The target was a DUF3293 domain-containing protein from Oxalobacteraceae.

Target sequence: MKALTISFTDYAELTAQQRAVCRATMFTVHAPRRLRLQAGVRNSDLTQLLRTHNAITAVVVTAYNPAGQKLPATKNKARHAALAVAIKRLKLAALPAEREGCNDASDEAYLVLNISGAQAEGLLTEFDQHALLWCNQSSAPELMLHPLMRLQGR

Starting minibinder sequence: SLTGDALAALDYLLTKLGQSAGMVAAGIDVREAKKQMRKIIKLYDKTVKMLPKSMRPEARRKAAPYKAVVA

Backbone model:
């Protein structure tokens, strides 16, 4: 087993390009129609989906490519399975989703229903993700950033 | 808040230190695990300075066992 590598090596400020990529990232939820979501963009279909599931909050989260480090498909699939286990331990419902990449590749993800902010931060940190998409019924989705990323803006 | 964000970051870094220290204790990739721990400790000490002065001693105590591992 290889030693763990942390890719958050400094408080270096996010470049304008990195911030633009985070904000431009598209997320797709399969429920059962495809819903395409983006930070800062209201989506009435998302509001309706949440109401149908009696969910006040939700997050779209992936375990793929921790801290932006591209991994082989087999490792990413194993991480996606581990994410499913973590969600089940929280006793929360989830719908299949994807985080879209620049090419045709996409990262498997989940829309996790009725998750608290603390639980969402827990998934984000457990799976070493830069950000996840925080959703609710009353506002546009927004990025929830990893604690180290929040400090980079200070 | 800055303090809240710093505490969350420190907790994350302690978790990563624990994972690498577990590798050291198991004799798995010891040289690389210690190298990674030194990087994490450097960032940890930098982040502690973002806390109010009254909170820093406890934060430093939490990292002390890991500093001993890489000493």
């Amino acid at each position: 087993m290889k030693a763990l590598t942390i890719s958050f090596t400094d408080y270096a400020e996010l470049t304008a390009q990195q911030r633009a990529v985070c904000r431009a990232t598209m997320f797709t939820v399969h429920a059962p129609r495809r819903l395409r979501l983006q930070a800062g963009v209201r989506n009435s279909d998302l509001t309706q989906l949440l109401r149908t599931h009696n969910a006040i909050t939700a997050v779209v989260v992936t375990a793929y490519n921790p801290a932006g480090q591209k991994l082989p498909a087999t490792k990413n699939k194993a991480r996606h399975a581990a994410l499913a286990v973590a969600i089940k331990r929280l006793k929360l419902a989830a719908l299949p989703a994807e985080r879209e990449g620049c090419n045709d590749a996409s990262d498997e993800a989940y829309l996790v229903l009725n998750i608290s902010g603390a639980q969402a931060e827990g998934l984000l940190t457990e799976f070493d993700q830069h950000a996840l998409l925080w959703c609710n019924q009353s506002s546009a989705p927004e990025l929830m950033l990893h604690p180290l990323m929040r400090l980079q803006g200070r | 808040s800055l303090t809240g964000d710093a505490l969350a970051a420190l907790d994350y870094l302690l978790t990563k230190l624990g994972q690498s220290a577990g590798m050291v204790a198991a004799g798995i990739d010891v040289r690389e695990a210690k190298k990674q721990m030194r990087k994490i400790i450097k960032l940890y000490d930098k982040t502690v300075k973002m806390l109010p002065k009254s909170m820093r001693p406890e934060a430093r105590r939490k990292a002390a066992p890991y500093k001993a591992v890489v000493a």

Every structure and verdict here came from computed predictions of the interface, not from measurement.

The first candidate carried the binder swap A68K, which was predicted to be neutral. Position 68 lay in the binder's third helix, where neither alanine nor the longer, charged lysine kept in contact with the target. Binder A9 lost its contact with target L151 at no apparent cost. The starting design remained the template, the best design so far and the basis for the next candidate.

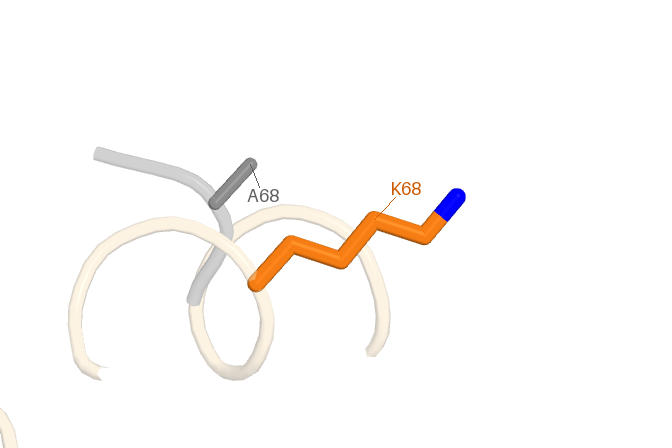
Binder swap A68K, with the old side chain in gray and the new in orange; target residues, blue in close-ups, are too distant to appear here. These views use one predicted model apiece and draw its polar contacts as dashes; a bond that most other predictions lack is treated as absent in the text.

L2M+K16I+L43V underperformed the template in silico by a wide margin. In the template, binder L2 and K16 in the first helix had respectively rested against target R154 and formed a salt bridge with target D128, while binder L43 in the second helix had nestled among target T9, D10, Y11 and L148. The candidate could not be placed reliably on the target. Isoleucine cannot form a salt bridge and valine has less reach than leucine, but no single swap could be blamed.

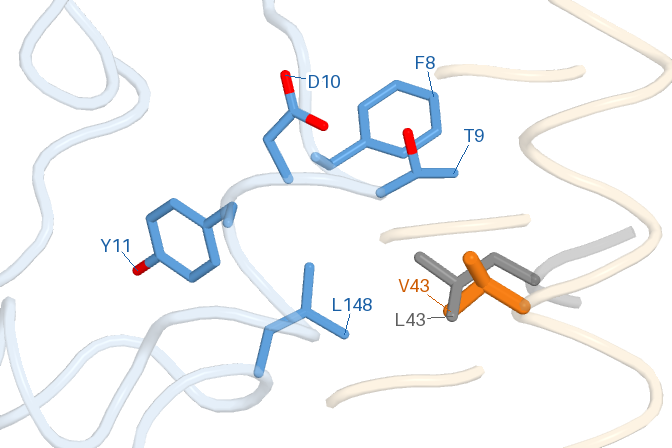
Binder swap L43V beside target F8, T9, D10, Y11 and L148.

Q19K+Q36E was predicted to be beneficial. Binder position 19, in the first helix, made no lasting target contact before or after. In the second helix, Q36 had only grazed target T5 and I6, whereas E36 formed a hydrogen bond with target S7. Its carboxylate lay near the like charge of target D10, but binder K39 now made a salt bridge with that aspartate, perhaps offsetting the repulsion. These polar gains plausibly outweighed some lost packing against target Y11 and L148, although neither swap was tested alone. Both entered the template.

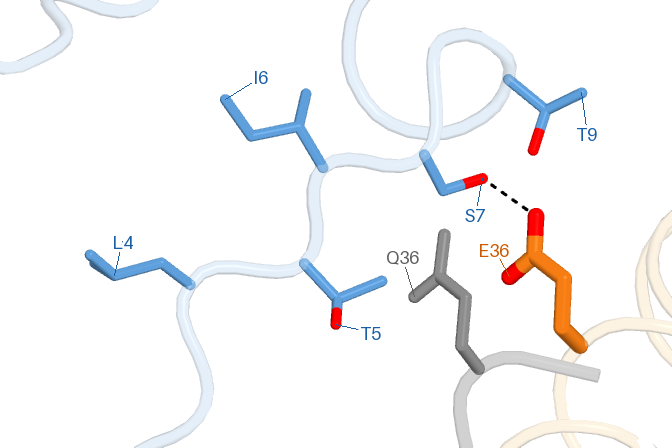
Binder swap Q36E with target L4, T5, I6, S7 and T9.

The combination D5E+E32Q+T47E was predicted to be strongly deleterious. Binder D5, in the first helix, had formed salt bridges with target R150 and R154 while lying against R150 and L151. In the second helix, binder E32 had no persistent partner and T47 only brushed target L151. No dependable binding arrangement emerged for the candidate. Disturbing the well-connected aspartate was a likely cause, but a new charge beside a target leucine could also have contributed.

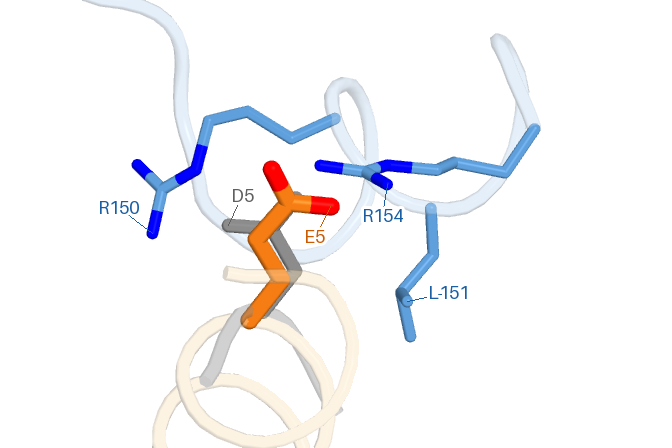
Binder swap D5E, overlaid on the template's pose, with target R150, L151 and R154.

On its own, A9F greatly underperformed in silico. The methyl group of binder A9 had fitted against target P147 and L151, and with phenylalanine there the binder's placement became uncertain. The first helix probably approached this hydrophobic patch too closely to leave room for a ring.

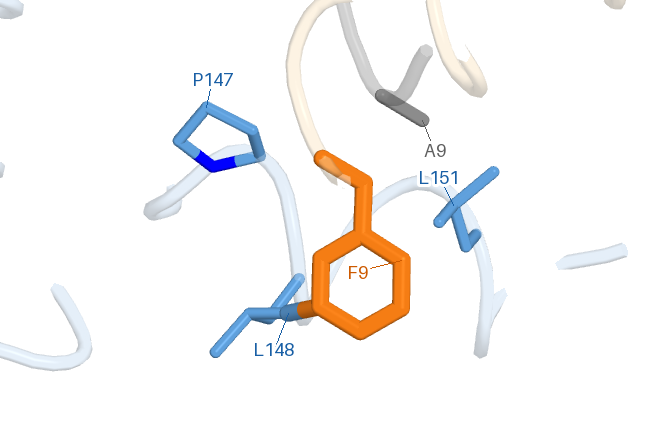
Binder swap A9F facing target P147, L148 and L151.

L2Y was predicted to be highly deleterious. Near the start of the binder's first helix, tyrosine leaned on target R154 just as leucine had, and binder A9 gained a contact with target L148. The contacts did not account for so large a setback.

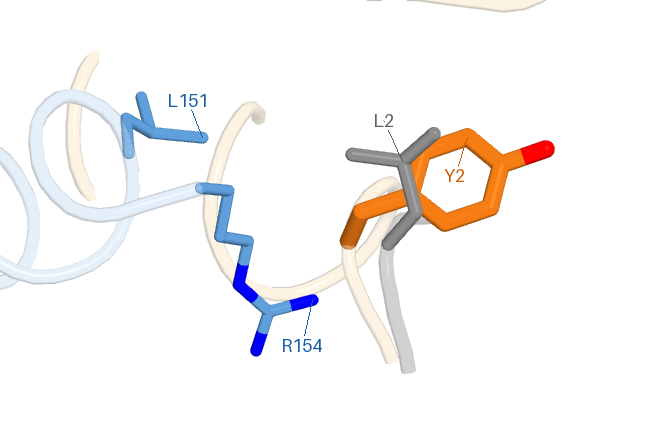
Binder swap L2Y near target L151 and R154.

The candidate bearing L13M underperformed the template in silico. Binder L13, in the first helix, had packed against target L148, which methionine only skimmed. Both side chains are hydrophobic, so the difference probably lay in shape, with branched leucine meeting this surface better than a slender, flexible chain.

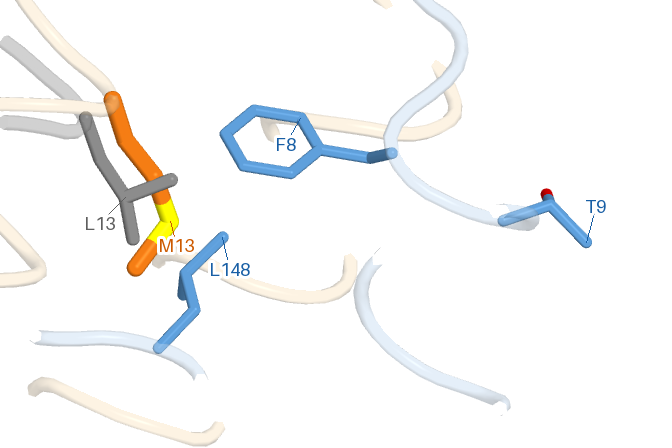
Binder swap L13M with target F8, T9 and L148.

For K16P+E36D+K39P, the predicted effect was severely deleterious. Each swap removed a polar link: the salt bridge from binder K16 to target D128, the hydrogen bond from binder E36 to target S7, and the salt bridge from binder K39 to target D10. Of the replacements, only P39 reached the target, faintly, at T9. Proline also lacks the backbone amide hydrogen that a helix relies on, so the first and second helices may both have been strained. These effects could not be separated.

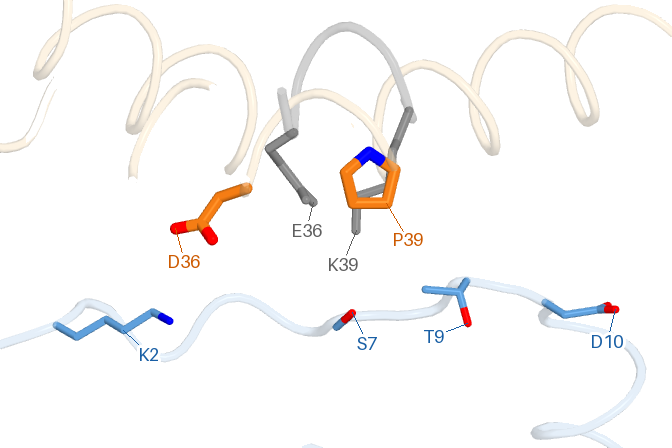
Binder swaps E36D+K39P with target K2, S7, T9 and D10.

K39H was predicted to be deleterious. Where binder K39 had paired with target D10, histidine made only glancing contact with target F8 and T9. Binder E36, about a helical turn away, also lost its hydrogen bond to target S7, though binder L43 gained packing against target F8. Shorter than lysine and mostly uncharged at neutral pH, histidine was presumably a poor partner for the aspartate.

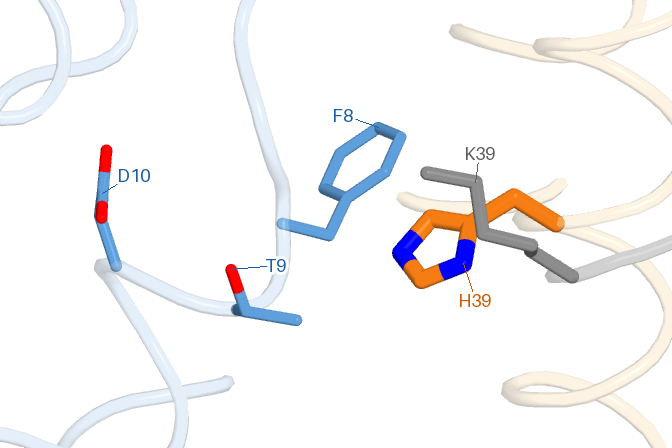
Binder swap K39H alongside target F8, T9 and D10.

With D5K, the candidate underperformed heavily in silico. The swap put a positive charge where binder D5 had engaged target R150 and R154, and the modelled complex no longer had a trustworthy geometry. Exchanging attraction for repulsion beside these arginines was the simplest explanation, and here no accompanying swap clouded the result.

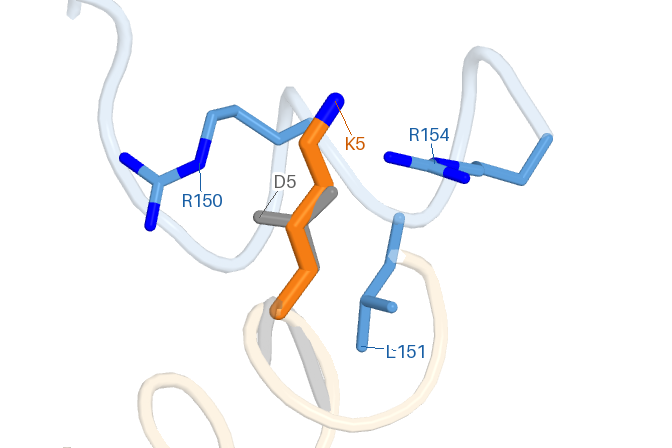
Binder swap D5K, superimposed on the template's pose, with target R150, L151 and R154.

L13F was predicted to be strongly deleterious. Phenylalanine kept the leucine's contact with target L148 and also reached target F8, but the binder shifted. Its A9 left target P147, its L43 left target L148, and its K39 lost the salt bridge to target D10. The ring apparently gained local contact at the expense of the wider fit. Together with L13M, this suggested a site suited to leucine's particular size and shape.

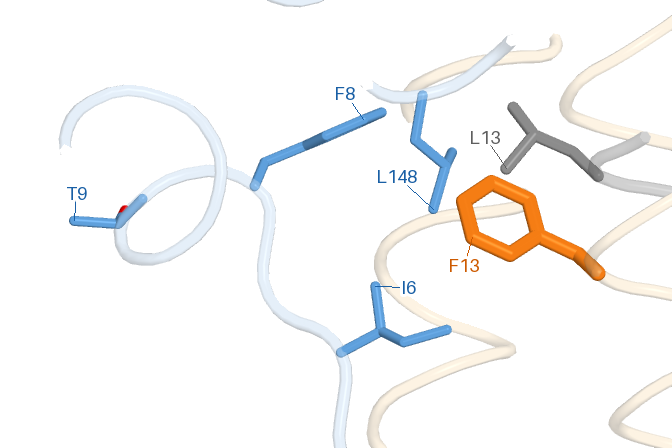
Binder swap L13F among target I6, F8, T9 and L148.

The pair L2M+D5E substantially underperformed the template in silico. Binder M2 still lay against target R154, and E5 kept a salt bridge to that arginine, but the aspartate's contacts with target R150 and L151 were gone. Binder K39 also traded its bridge to target D10 for packing against T9. Glutamate's extra methylene may have misplaced the charge for engaging both arginines, although a cost from L2M could not be excluded.

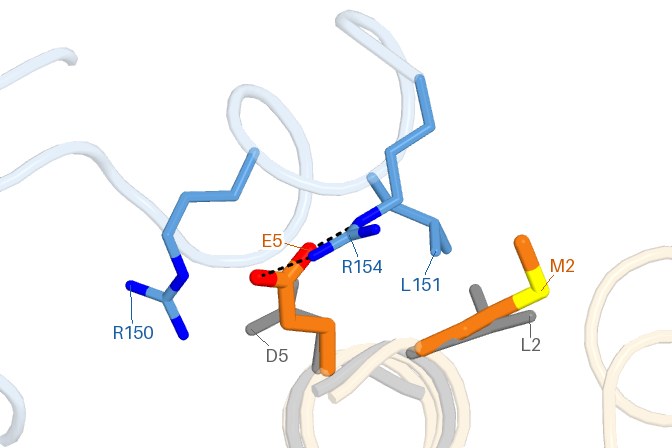
Binder swaps L2M+D5E beside target R150, L151 and R154.

A large deleterious effect was predicted for A8I+K39S. In the first helix, binder A8 had touched target P147, and the bulkier isoleucine extended to target E121 as well. Serine at binder position 39 merely grazed target T9, so the salt bridge to D10 disappeared, along with the hydrogen bond from binder E36 to target S7. The same polar losses had accompanied K39H. The greater penalty here might have reflected isoleucine's bulk, serine's short reach or both.

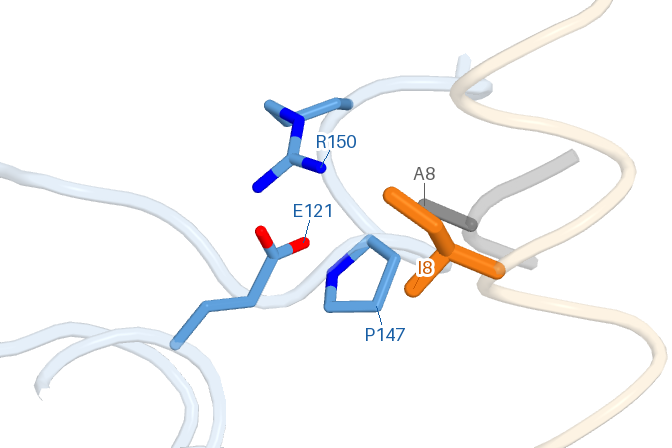
Binder swap A8I with target E121, P147 and R150.

M50F underperformed in silico. At this position in the binder's second helix, methionine and phenylalanine both rested on target L151. With the ring present, however, the binder moved: its A9 slid from target L151 to L148, and its K39 parted from target D10. As with L13F, a rigid aromatic group seemed to be accommodated only by disturbing other contacts.

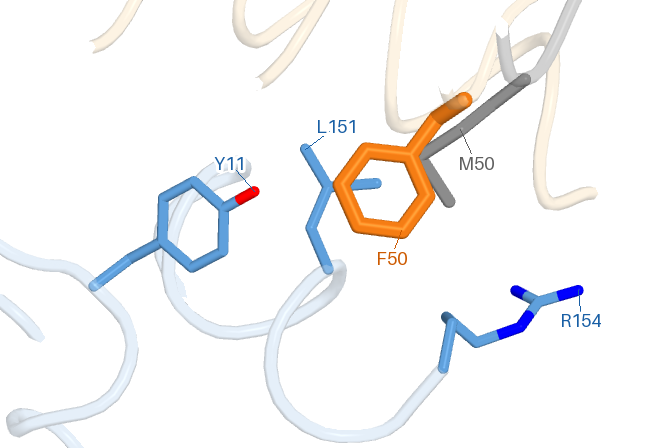
Binder swap M50F near target Y11, L151 and R154.

The single swap E32S was predicted to be deleterious. Neither glutamate nor serine held a stable target contact, yet farther along the second helix, binder E36 and K39 lost their links to target S7 and D10. The effect was probably indirect, perhaps because serine supports a helix less well than glutamate.

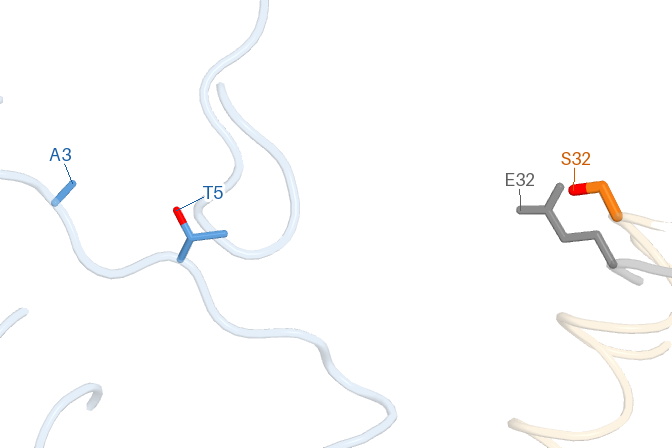
Binder swap E32S with target A3 and T5.

M50K outperformed the template in silico. Binder K50 preserved methionine's packing against target L151 and added a hydrogen bond to the backbone of target R154, while binder A9 exchanged target L151 for L148. Lysine appeared to suit this spot because its flexible hydrocarbon stem could cover the leucine while its amino group reached a polar partner, a combination that neither methionine nor phenylalanine offered. M50K joined Q19K+Q36E in the template.

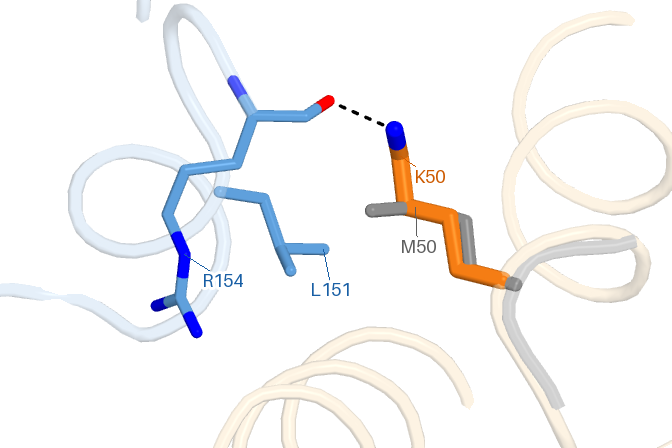
Binder swap M50K beside target L151 and R154.

A6S+K16Y+E32L was predicted to be severely deleterious. Binder A6, in the first helix, and E32, in the second, had made only marginal contact with target L151 and L4, respectively, whereas binder K16 had formed the salt bridge to target D128. The candidate found no convincing position on the target. Loss of that bridge was a plausible cause, since every candidate that replaced K16 fared badly, but each of them also carried other swaps.

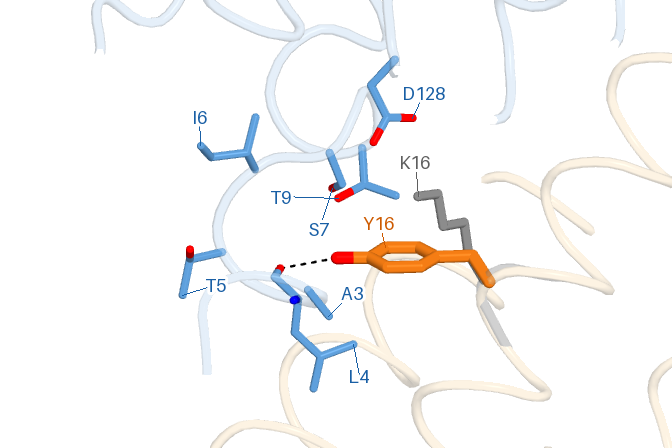
Binder swap K16Y with target D128, T9 and the stretch from A3 to S7.

The L2D candidate underperformed in silico by a large margin. Binder L2 had packed against target R154, and aspartate replaced that packing with a salt bridge to the same residue. An exposed ion pair may repay little of the cost of shedding water, and this one brought another negative charge near binder D5. Since tyrosine had also done poorly, the position seemed to favor leucine's aliphatic shape, for reasons the contacts left unclear.

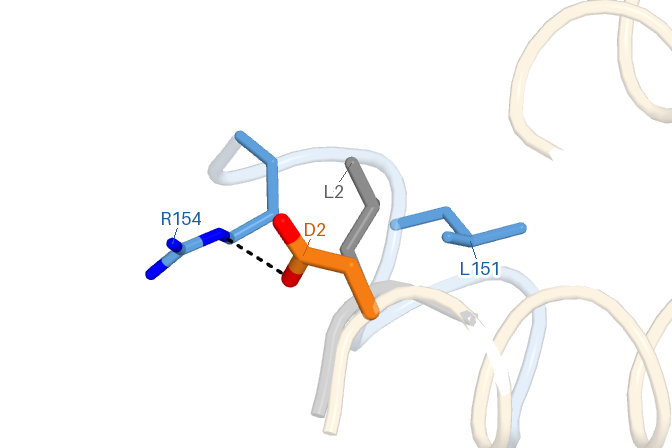
Binder swap L2D near target L151 and R154.

L7K+S20L+G22K was predicted to be beneficial. All three swaps lay in the binder's first helix. Positions 7 and 22 had no sustained target contact before or after, while position 20, previously unengaged, now lightly touched target L4. Binder A9 returned from target L148 to L151. These small changes explained little. Replacing glycine and serine with better helix formers, and a presumably exposed leucine with lysine, might have favored the binder's own fold, but no swap could be credited individually. All three were kept.

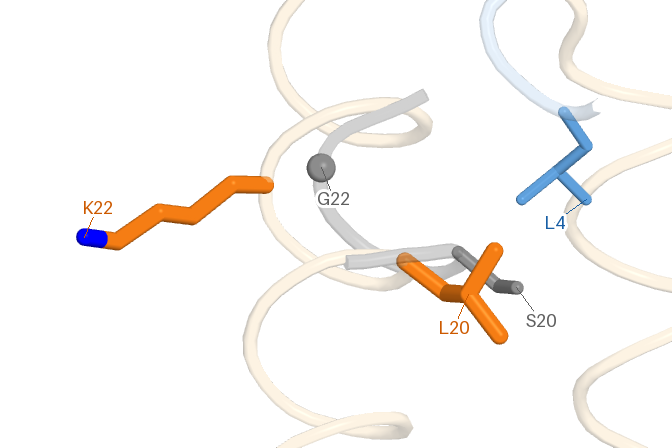
Binder swaps S20L+G22K with target L4.

That candidate was the best overall. It carried L7K+Q19K+S20L+G22K+Q36E+M50K, far outperformed the starting design in silico, and had a confidently predicted interface.

Final minibinder sequence: SLTGDAKAALDYLLTKLGKLAKMVAAGIDVREAKKEMRKIIKLYDKTVKKLPKSMRPEARRKAAPYKAVVA

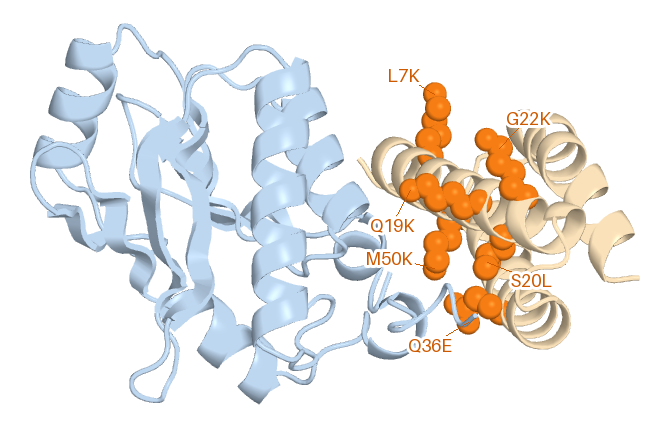
The whole final complex, with the target in pale blue, the binder in pale orange and the side chains that differ from the start as orange spheres.

Against this target, the predictions favored a closely fitted hydrophobic center bordered by well-placed polar groups. At the center, the small binder residues A8 and A9 met target P147, with A9 also touching L151, and binder L13 and L43 covered target L148. Binder Y12, never varied, lay against target T125, H146 and L148 and formed a hydrogen bond with D128.

Around that center, the favored binder offered aspartate at position 5 to target R150 and R154, leucine at 2 to target R154, and lysine at 16 to target D128. Its second helix presented glutamate at 36 to target S7, lysine at 39 to target D10, and lysine at 50 to target L151 and the R154 backbone. Binder M23, I28 and D29 added contacts around target M1 and A3, though their importance went untested.

The predictions disfavored phenylalanine at binder positions 9, 13 and 50, charge reversal at 5, loss of the lysine at 39, serine at 32, and a combination that put prolines into the helices. An added contact, as in L13F, or a new salt bridge, as in L2D, did not guarantee a gain. The one swap predicted to help on its own, M50K, kept the existing packing at its position and added a hydrogen bond.